A nanobody against a single-stranded DNA-binding protein from Bacillota

A threonine on a loop of the target stood out in this site, surrounded by side chains from both the framework and CDR3 of the starting nanobody. The target was a single-stranded DNA-binding protein from Bacillota, or possibly one domain of it. All structures and outcomes described here were computed, and none was checked by experiment.

Target sequence: MNVVVETGRLVADPELRHTTSDIAVTGIRIAVNRPWRKDQEQKADFLDVTAWRGTAEFICRNFSKGDMIEVHGALRVADDYTDHDGNKRYGRPYILANDVGFCGSKSNAKKDTTSSSPKSVSGDTGDFQALPDDDDLPF

Starting nanobody: QVQLQESGGGLVQAGGSLRLSCAASGSTFGIIEMGWYRQAPGKQRELVAVIVDGETIYADSVKGRFTISRDNAKNTVYLQMDSLRPEDTAVYYCNADRLDPGLYAYWGQGTQVTVSS

Here is the predicted structure of the unmutated complex.
């Protein structure tokens, strides 16, 4: 059984790409905070995530730098290789995303909510429309 | 940069077999697709077989006769070609796609496969 669940913030905007055989793919990196401890500086782990096909399209359509994302996937290790100088190098670990979800913000895809409640518009308003998590201040 | 080196091409009689290999070297971390394309004279380059996301994709014209495999430890992809036909005659190109974070395609110089009838 190989199951990883991680929640973290995107360190950059995702970009949708297509392989030479025309398959959608994206690579993202997420920052996952370690448990807070008194008297210690907050630290994060930076994890690489690869998503394919519909999952890649969903990520690129719905998430931006600083957004919180929940990733359900598997821990994978990229292929080992021999470099130009003949040195053997181990492949790096990454998460293969099977499914992703929104996390943190609640406000539905609602834009123009009440005008009078200034709603503490955090700077993260997600471009659209209103993804609810846009109220969180990412990063 | 990724460098791709093909080997294994040559002349073979119809019904025979060949095994192509392609080794990737250089900055090969992040390779997410490897495989083979071919181009016959006067035709467009076409997919033969690729490994992507742990899956294999074959052109209909080679299913059941060609088998692609990959040695993860060596970043090497193989194409076993059985029951060769004259229409398989082409230059066979190795391809690798690397994601980091842009997606870049790399190609070998090609190896000639000639199937005589």
């Amino acid at each position: 059984m190989n199951v990883v669940v991680e929640t973290g913030r995107l360190v950059a905007d995702p970009e949708l790409r297509h392989t030479t055989s025309d398959i959608a793919v994206t690579g993202i990196r997420i920052a996952v905070n370690r448990p807070w401890r008194k008297d210690q500086e907050q630290k994060a782990d930076f994890l690489d995530v690869t998503a394919w096909r519909g999952t890649a399209e969903f990520i690129c359509r719905n998430f931006s730098k600083g957004d919180m994302i929940e990733v359900h996937g598997a821990l994978r290790v990229a292929d080992d290789y021999t470099d130009h100088d003949g040195n053997k190098r181990y492949g790096r670990p990454y998460i293969l995303a099977n499914d992703v979800g929104f996390c943190g913000s609640k406000s539905n895809a609602k834009k123009d909510t009440t005008s009078s409640s200034p709603k503490s518009v955090s700077g993260d308003t997600g471009d659209f429309q209103a993804l609810p998590d846009d109220d969180d201040l990412p990063f | 940069q990724v460098q791709l080196q093909e080997s294994g091409g040559g002349l073979v009689q119809a019904g025979g077999s060949l095994r192509l290999s392609c080794a990737a070297s250089g900055s090969t971390f992040g390779i997410i697709e490897m495989g083979w394309y071919r181009q016959a004279p006067g035709k467009q380059r076409e997919l033969v077989a690729v490994i992507v996301d742990g899956e294999t994709i074959y052109a209909d014209s080679v299913k059941g006769r060609f088998t692609i495999s990959r040695d993860n430890a060596k970043n090497t992809v193989y194409l076993q070609m059985d029951s060769l036909r004259p229409e398989d005659t082409a230059v066979y190109y190795c391809n690798a796609d690397r994601l980091d974070p842009g997606l870049y395609a790399y190609w070998g110089q090609g190896t000639q496969v000639t199937v005589s009838s």

Residues were numbered sequentially along each chain, without an antibody scheme. The threonine, target T20, lay against binder Y37, N95, D97 and W107. Each trial altered the best design so far, called the baseline.

In trial 1, the P101R variant was predicted to bind more tightly than the starting design. This CDR3 position only grazed target R17, whether as proline or arginine, so the contacts left the gain unexplained. P101R entered the baseline.

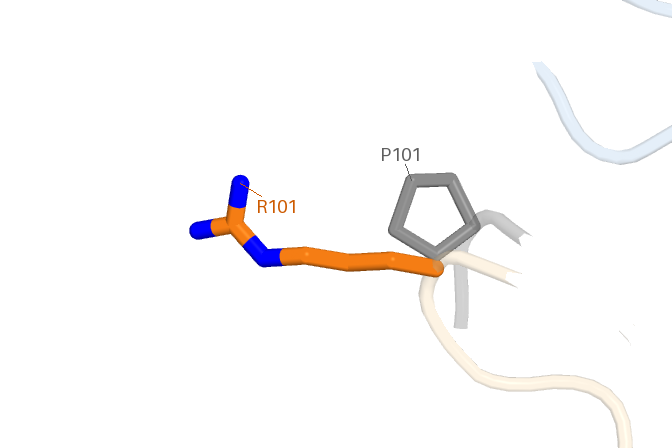
P101R, with no target residue near enough to draw; close-ups show old side chains in gray, new ones in orange and target residues in blue. Dashes in these pictures mark polar contacts in a single prediction; some don't hold up in repeat predictions, and the text doesn't count them.

Computed for D53N+D97W+L99W in trial 2 was much weaker binding, with no reliable placement of the binder. D53 in CDR2 had rested on target W52, and L99 in CDR3 had skirted target V25, G27 and T50. Binder D97 had packed against target T19 and T20, hydrogen-bonding to both side chain and backbone of T20. Tryptophan could hardly reproduce those bonds, a plausible but unisolated cause. The set was discarded.

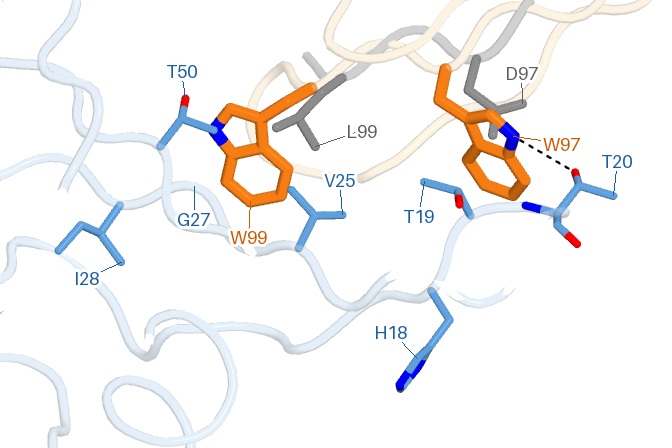
D97W and L99W near target T19, T20, V25 and G27.

L99F, in trial 3, was predicted to make the binder neither tighter nor looser. The ring settled on target T26 and G27, where the lack of a glycine side chain can let a flat group approach the strand. Binder I32, however, lost its packing on target V25, perhaps cancelling any benefit. Leucine stayed.

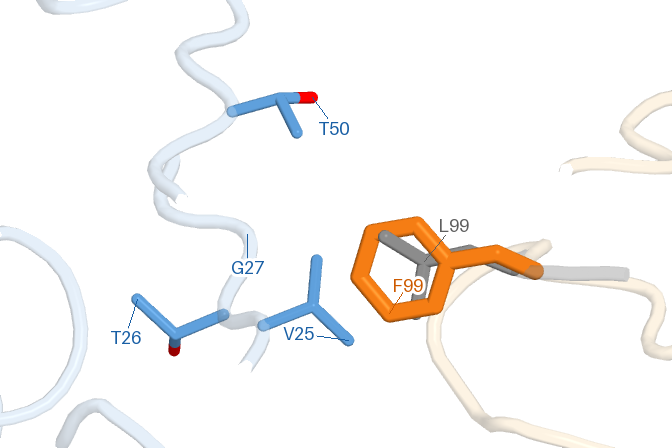
L99F beside target V25, T26, G27 and T50.

With S27H applied in trial 4, predicted binding was enhanced. The CDR1 serine had scarcely reached target T82 and H84, whereas histidine packed against target D83, and binder N95 gained a hydrogen bond to target T20. A larger polar ring probably suited this polar patch. S27H was kept.

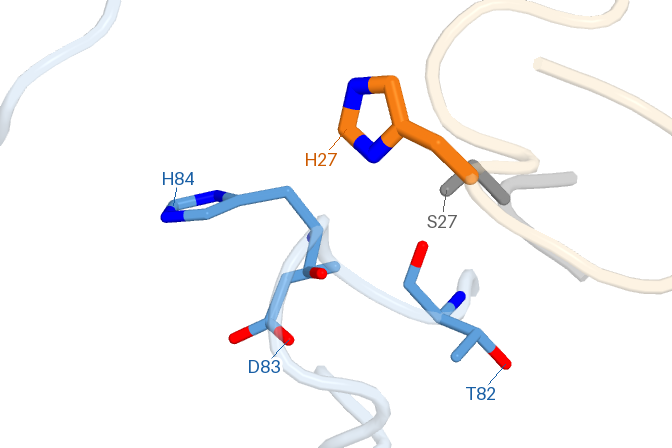
S27H beside target T82, D83 and H84.

Trial 5 tested L99F on the new baseline, and the computed verdict was neutral. Phenylalanine again lay on target T26 and G27 while binder I32 lost target V25. Binder H27 added packing on target H84, to no evident advantage, and the change was left out.

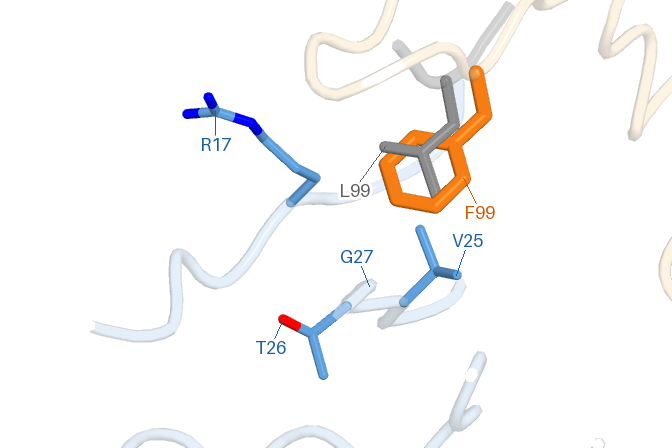
L99F near target R17, V25, T26 and G27.

There was reason to expect that D100Y, in trial 6, left binding about as strong. The CDR3 aspartate had no lasting partner, and tyrosine merely brushed D135 and P138 in the target's acidic tail. Binder H27 again reached target H84. The baseline stood.

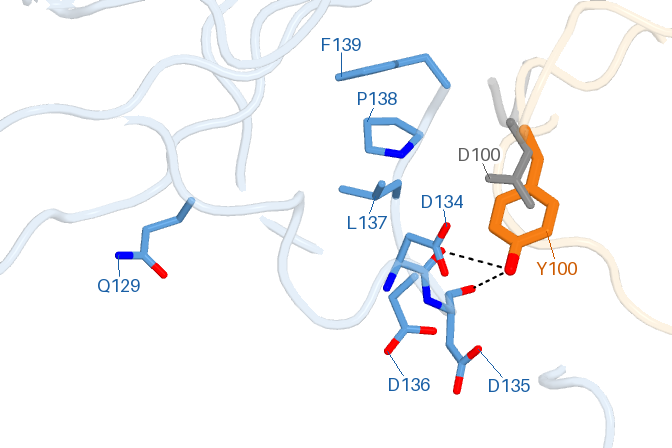
D100Y near target D135, P138 and F139.

In trial 7, the M34R+L99F+D100Y variant was predicted to bind more tightly than the baseline. Position 34 in CDR1 made no consistent target contact before or after. Binder F99 now packed on target R17 and F139 as well as T26 and G27, Y100 grazed target P138 and F139, and H27 gained target H84. Binder N72 lost its packing on target D79, and N95 its hydrogen bond to target T20. The aromatic residues may have cooperated in engaging the tail, but M34R was never tested alone, so credit could not be divided. All three were carried forward.

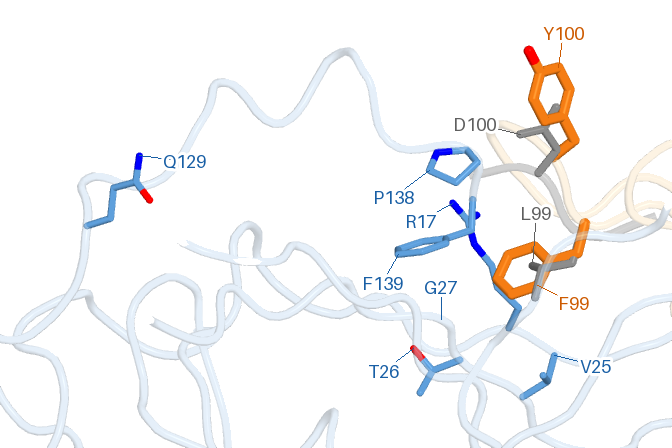
L99F and D100Y with target R17, T26, G27, P138 and F139.

Computed for Y100F in trial 8 was essentially unaltered binding. Without the hydroxyl, the ring still brushed target F139, though no longer P138, suggesting that the hydroxyl contributed little. Tyrosine was retained.

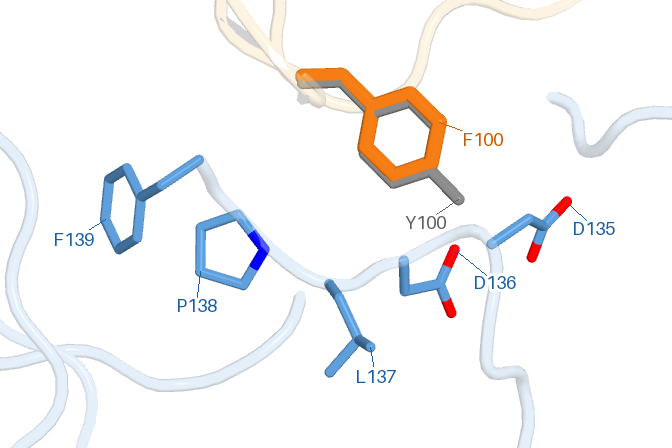
Y100F near target L137, P138 and F139.

G26I+F99D+L103A, in trial 9, was predicted to give a far looser binder. In CDR1, isoleucine kept only a glancing contact with target T82, where glycine had also brushed D83. Aspartate gave up the packing of binder F99 and just reached target R17, while alanine lost the hold of CDR3 L103 on target R17, H18 and T19. The binder shifted, making some new contacts but breaking the hydrogen bonds from its T28 to target T82. Removing two hydrophobic side chains was a likely, though unproven, cause. None was kept.

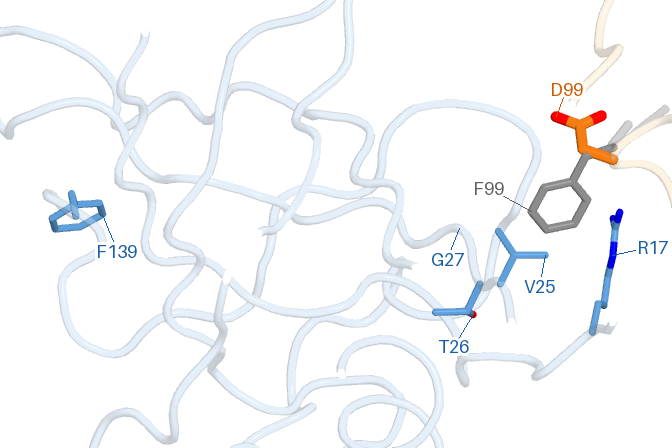
F99D near target R17, T26, G27 and F139.

With E55W+R101K+G102A applied in trial 10, modelled binding was greatly reduced. In CDR2, tryptophan packed on target W52 and R53 but gave up the salt bridge from E55 to R53. Lysine packed on target F139, where arginine had skimmed D135 and L137 through F139, and alanine lost the faint contacts of binder G102 with target R17 and F139. Binder V52 and F99 also lost target I23 and G27, respectively, despite new contacts from binder D53 and I57. The missing charge pair may have mattered, but was not tested separately. The set was dropped.

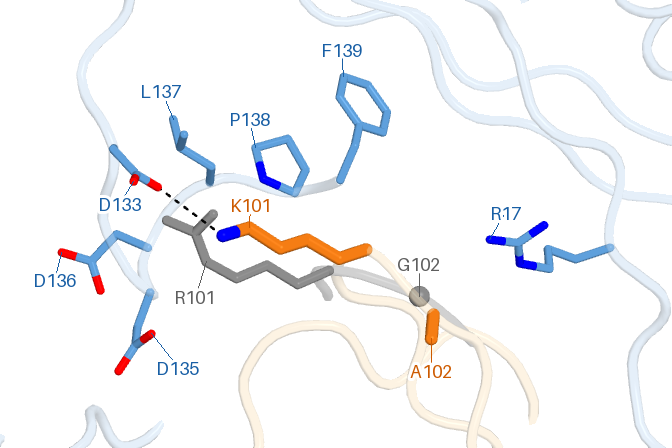
R101K and G102A near target R17, D135, P138 and F139.

Trial 11 tested F29Y, and the computed verdict was neutral. The CDR1 ring stayed against target Y81 and R92 and added P138, while binder E33 gained packing on target S21. The hydroxyl seemed tolerated but unneeded, and phenylalanine remained.

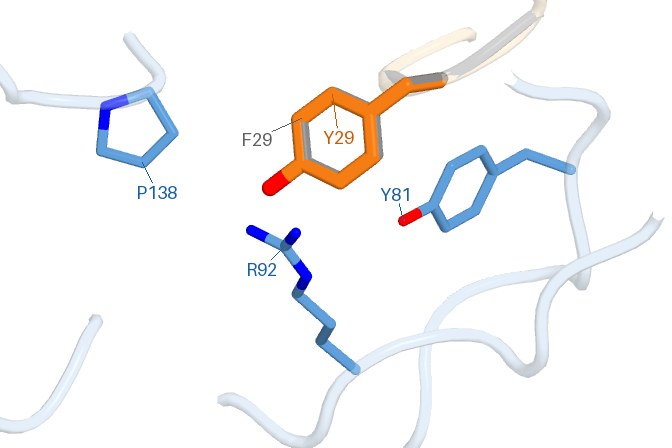
F29Y with target Y81, R92 and P138.

There was reason to expect that V50H, in trial 12, made binding weaker. The CDR2 valine had packed on target S21. Histidine hydrogen-bonded to it instead, and binder A73 gained a backbone bond to target K88, but binder L47 lost its packing on S21 and binder E33 its bond to that serine's backbone. The ring probably crowded its neighbours, and it was rejected.

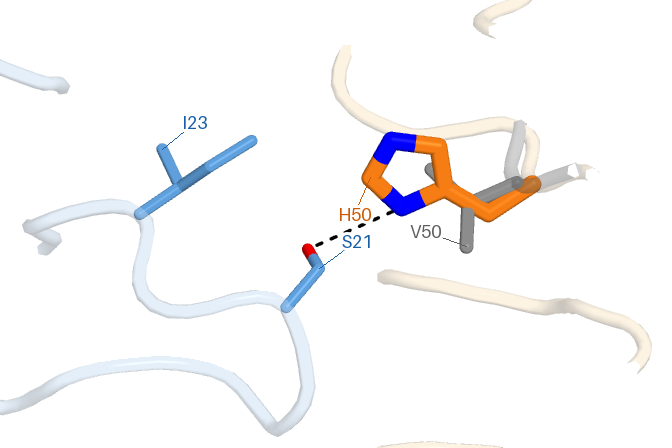
V50H beside target S21 and I23.

In trial 13, the F99M variant was predicted to bind about as tightly as the baseline. Methionine kept target F139 and exchanged R17, T26 and G27 for V25. A flexible hydrophobic chain could apparently replace the ring, but F99 stayed.

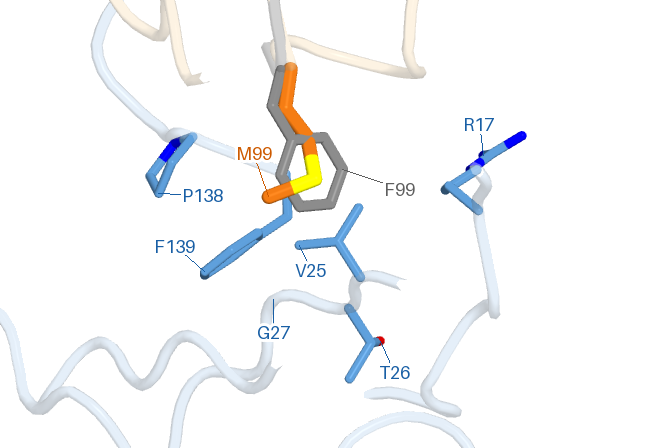
F99M near target R17, V25, G27 and F139.

Computed for V50F in trial 14 was much weaker binding. Valine had fitted against target S21, whereas no dependable arrangement emerged with phenylalanine. Since a polar and a nonpolar ring had both fared poorly, size was the likely difficulty. Valine was retained.

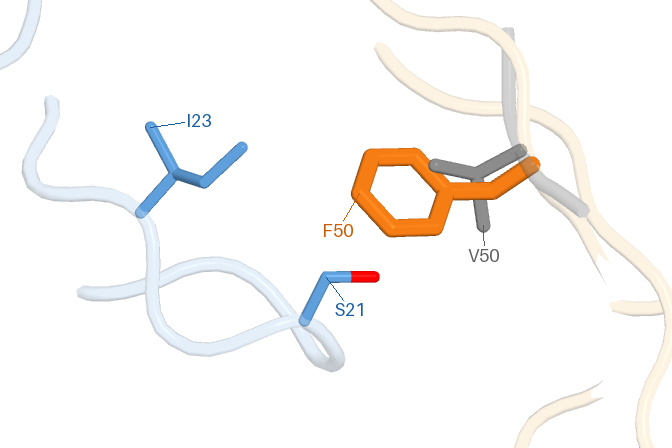
V50F beside target S21 and I23.

G26L+T28I+Y100S, in trial 15, was predicted to give a far looser binder. Leucine lost the light contacts of binder G26 with target T82 and D83. Isoleucine lost both hydrogen bonds from binder T28 to the target T82 backbone, and serine only brushed target F139, no longer P138. Binder H27 came off target D83, and F99 off target R17. Disruption of CDR1 was one possible cause among these coupled changes, and all were discarded.

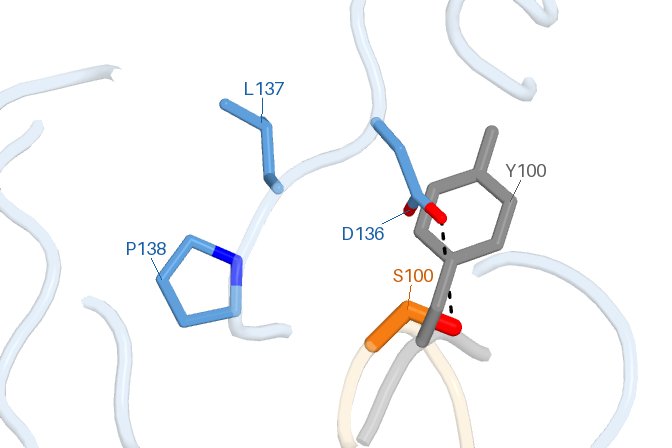
Y100S near target D136, L137 and P138, with the old binder laid onto the new pose.

With T28R+N95R+L103Q applied in trial 16, predicted binding fell sharply and the binder could not be placed reliably. Binder T28 had bonded to target T82, N95 had packed on target T20, and L103 on target R17, H18 and T19. Long or polar replacements may have upset any of these fits. The baseline was unchanged.

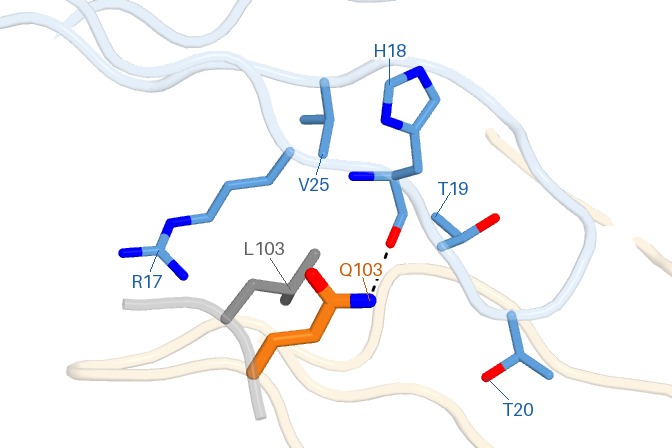
L103Q near target R17, H18, T19 and T20.

Trial 17 tested F29W, and the computed verdict was a loss. Tryptophan kept target Y81 and R92, added packing on target D136, L137 and P138, and hydrogen-bonded to the backbone of D136 and L137. These richer contacts did not explain the result, although holding a flexible tail in place can carry a cost. The change was not kept.

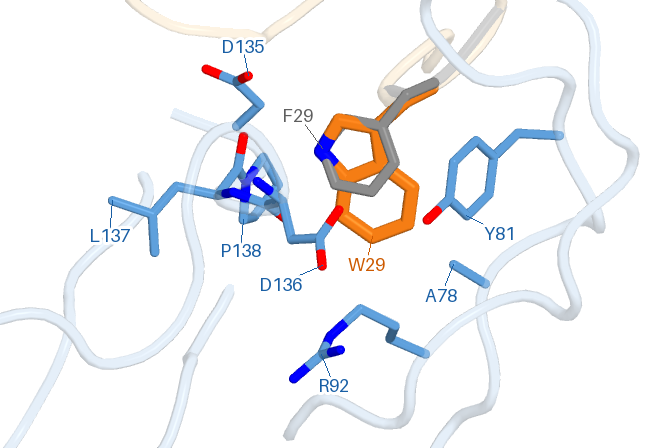
F29W with target Y81, R92, D136, L137 and P138.

The best design overall was that of trial 7, carrying S27H+M34R+L99F+D100Y+P101R. It was predicted to bind far better than the start, with a confidently modelled interface.

Final nanobody: QVQLQESGGGLVQAGGSLRLSCAASGHTFGIIERGWYRQAPGKQRELVAVIVDGETIYADSVKGRFTISRDNAKNTVYLQMDSLRPEDTAVYYCNADRFYRGLYAYWGQGTQVTVSS

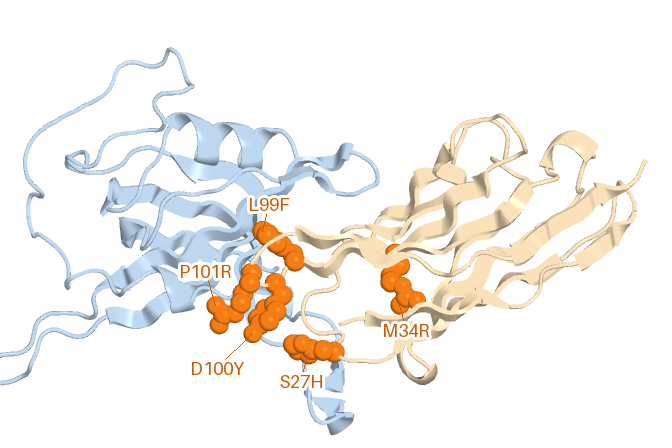
The final complex, with the target in pale blue, the binder in pale orange and side chains that differ from the start as orange spheres.

The predictions favored a close fit around target T19 to S21, with binder E33 and D97 supplying hydrogen bonds, Y37, L47, N95 and W107 packing around them, and a compact valine at binder position 50. In CDR1 they favored histidine at 27 against target D83 and H84, and phenylalanine or tyrosine at 29 against target Y81 and R92. In CDR3 they favored arginine over proline at 101 and, alongside R34 and an aromatic residue at 100, phenylalanine or methionine at 99 against target F139.

The best model also retained binder T28 bonded to target T82, L103 on target R17 to T19, I32, V52 and D53 on target W52, and salt bridges from binder E55 and R70 to target R53 and D79, though none of these binder residues was tested alone. The predictions argued against rings at binder position 50, tryptophan at 29, and combined changes that sacrificed established hydrogen bonds, charge pairs or hydrophobic packing.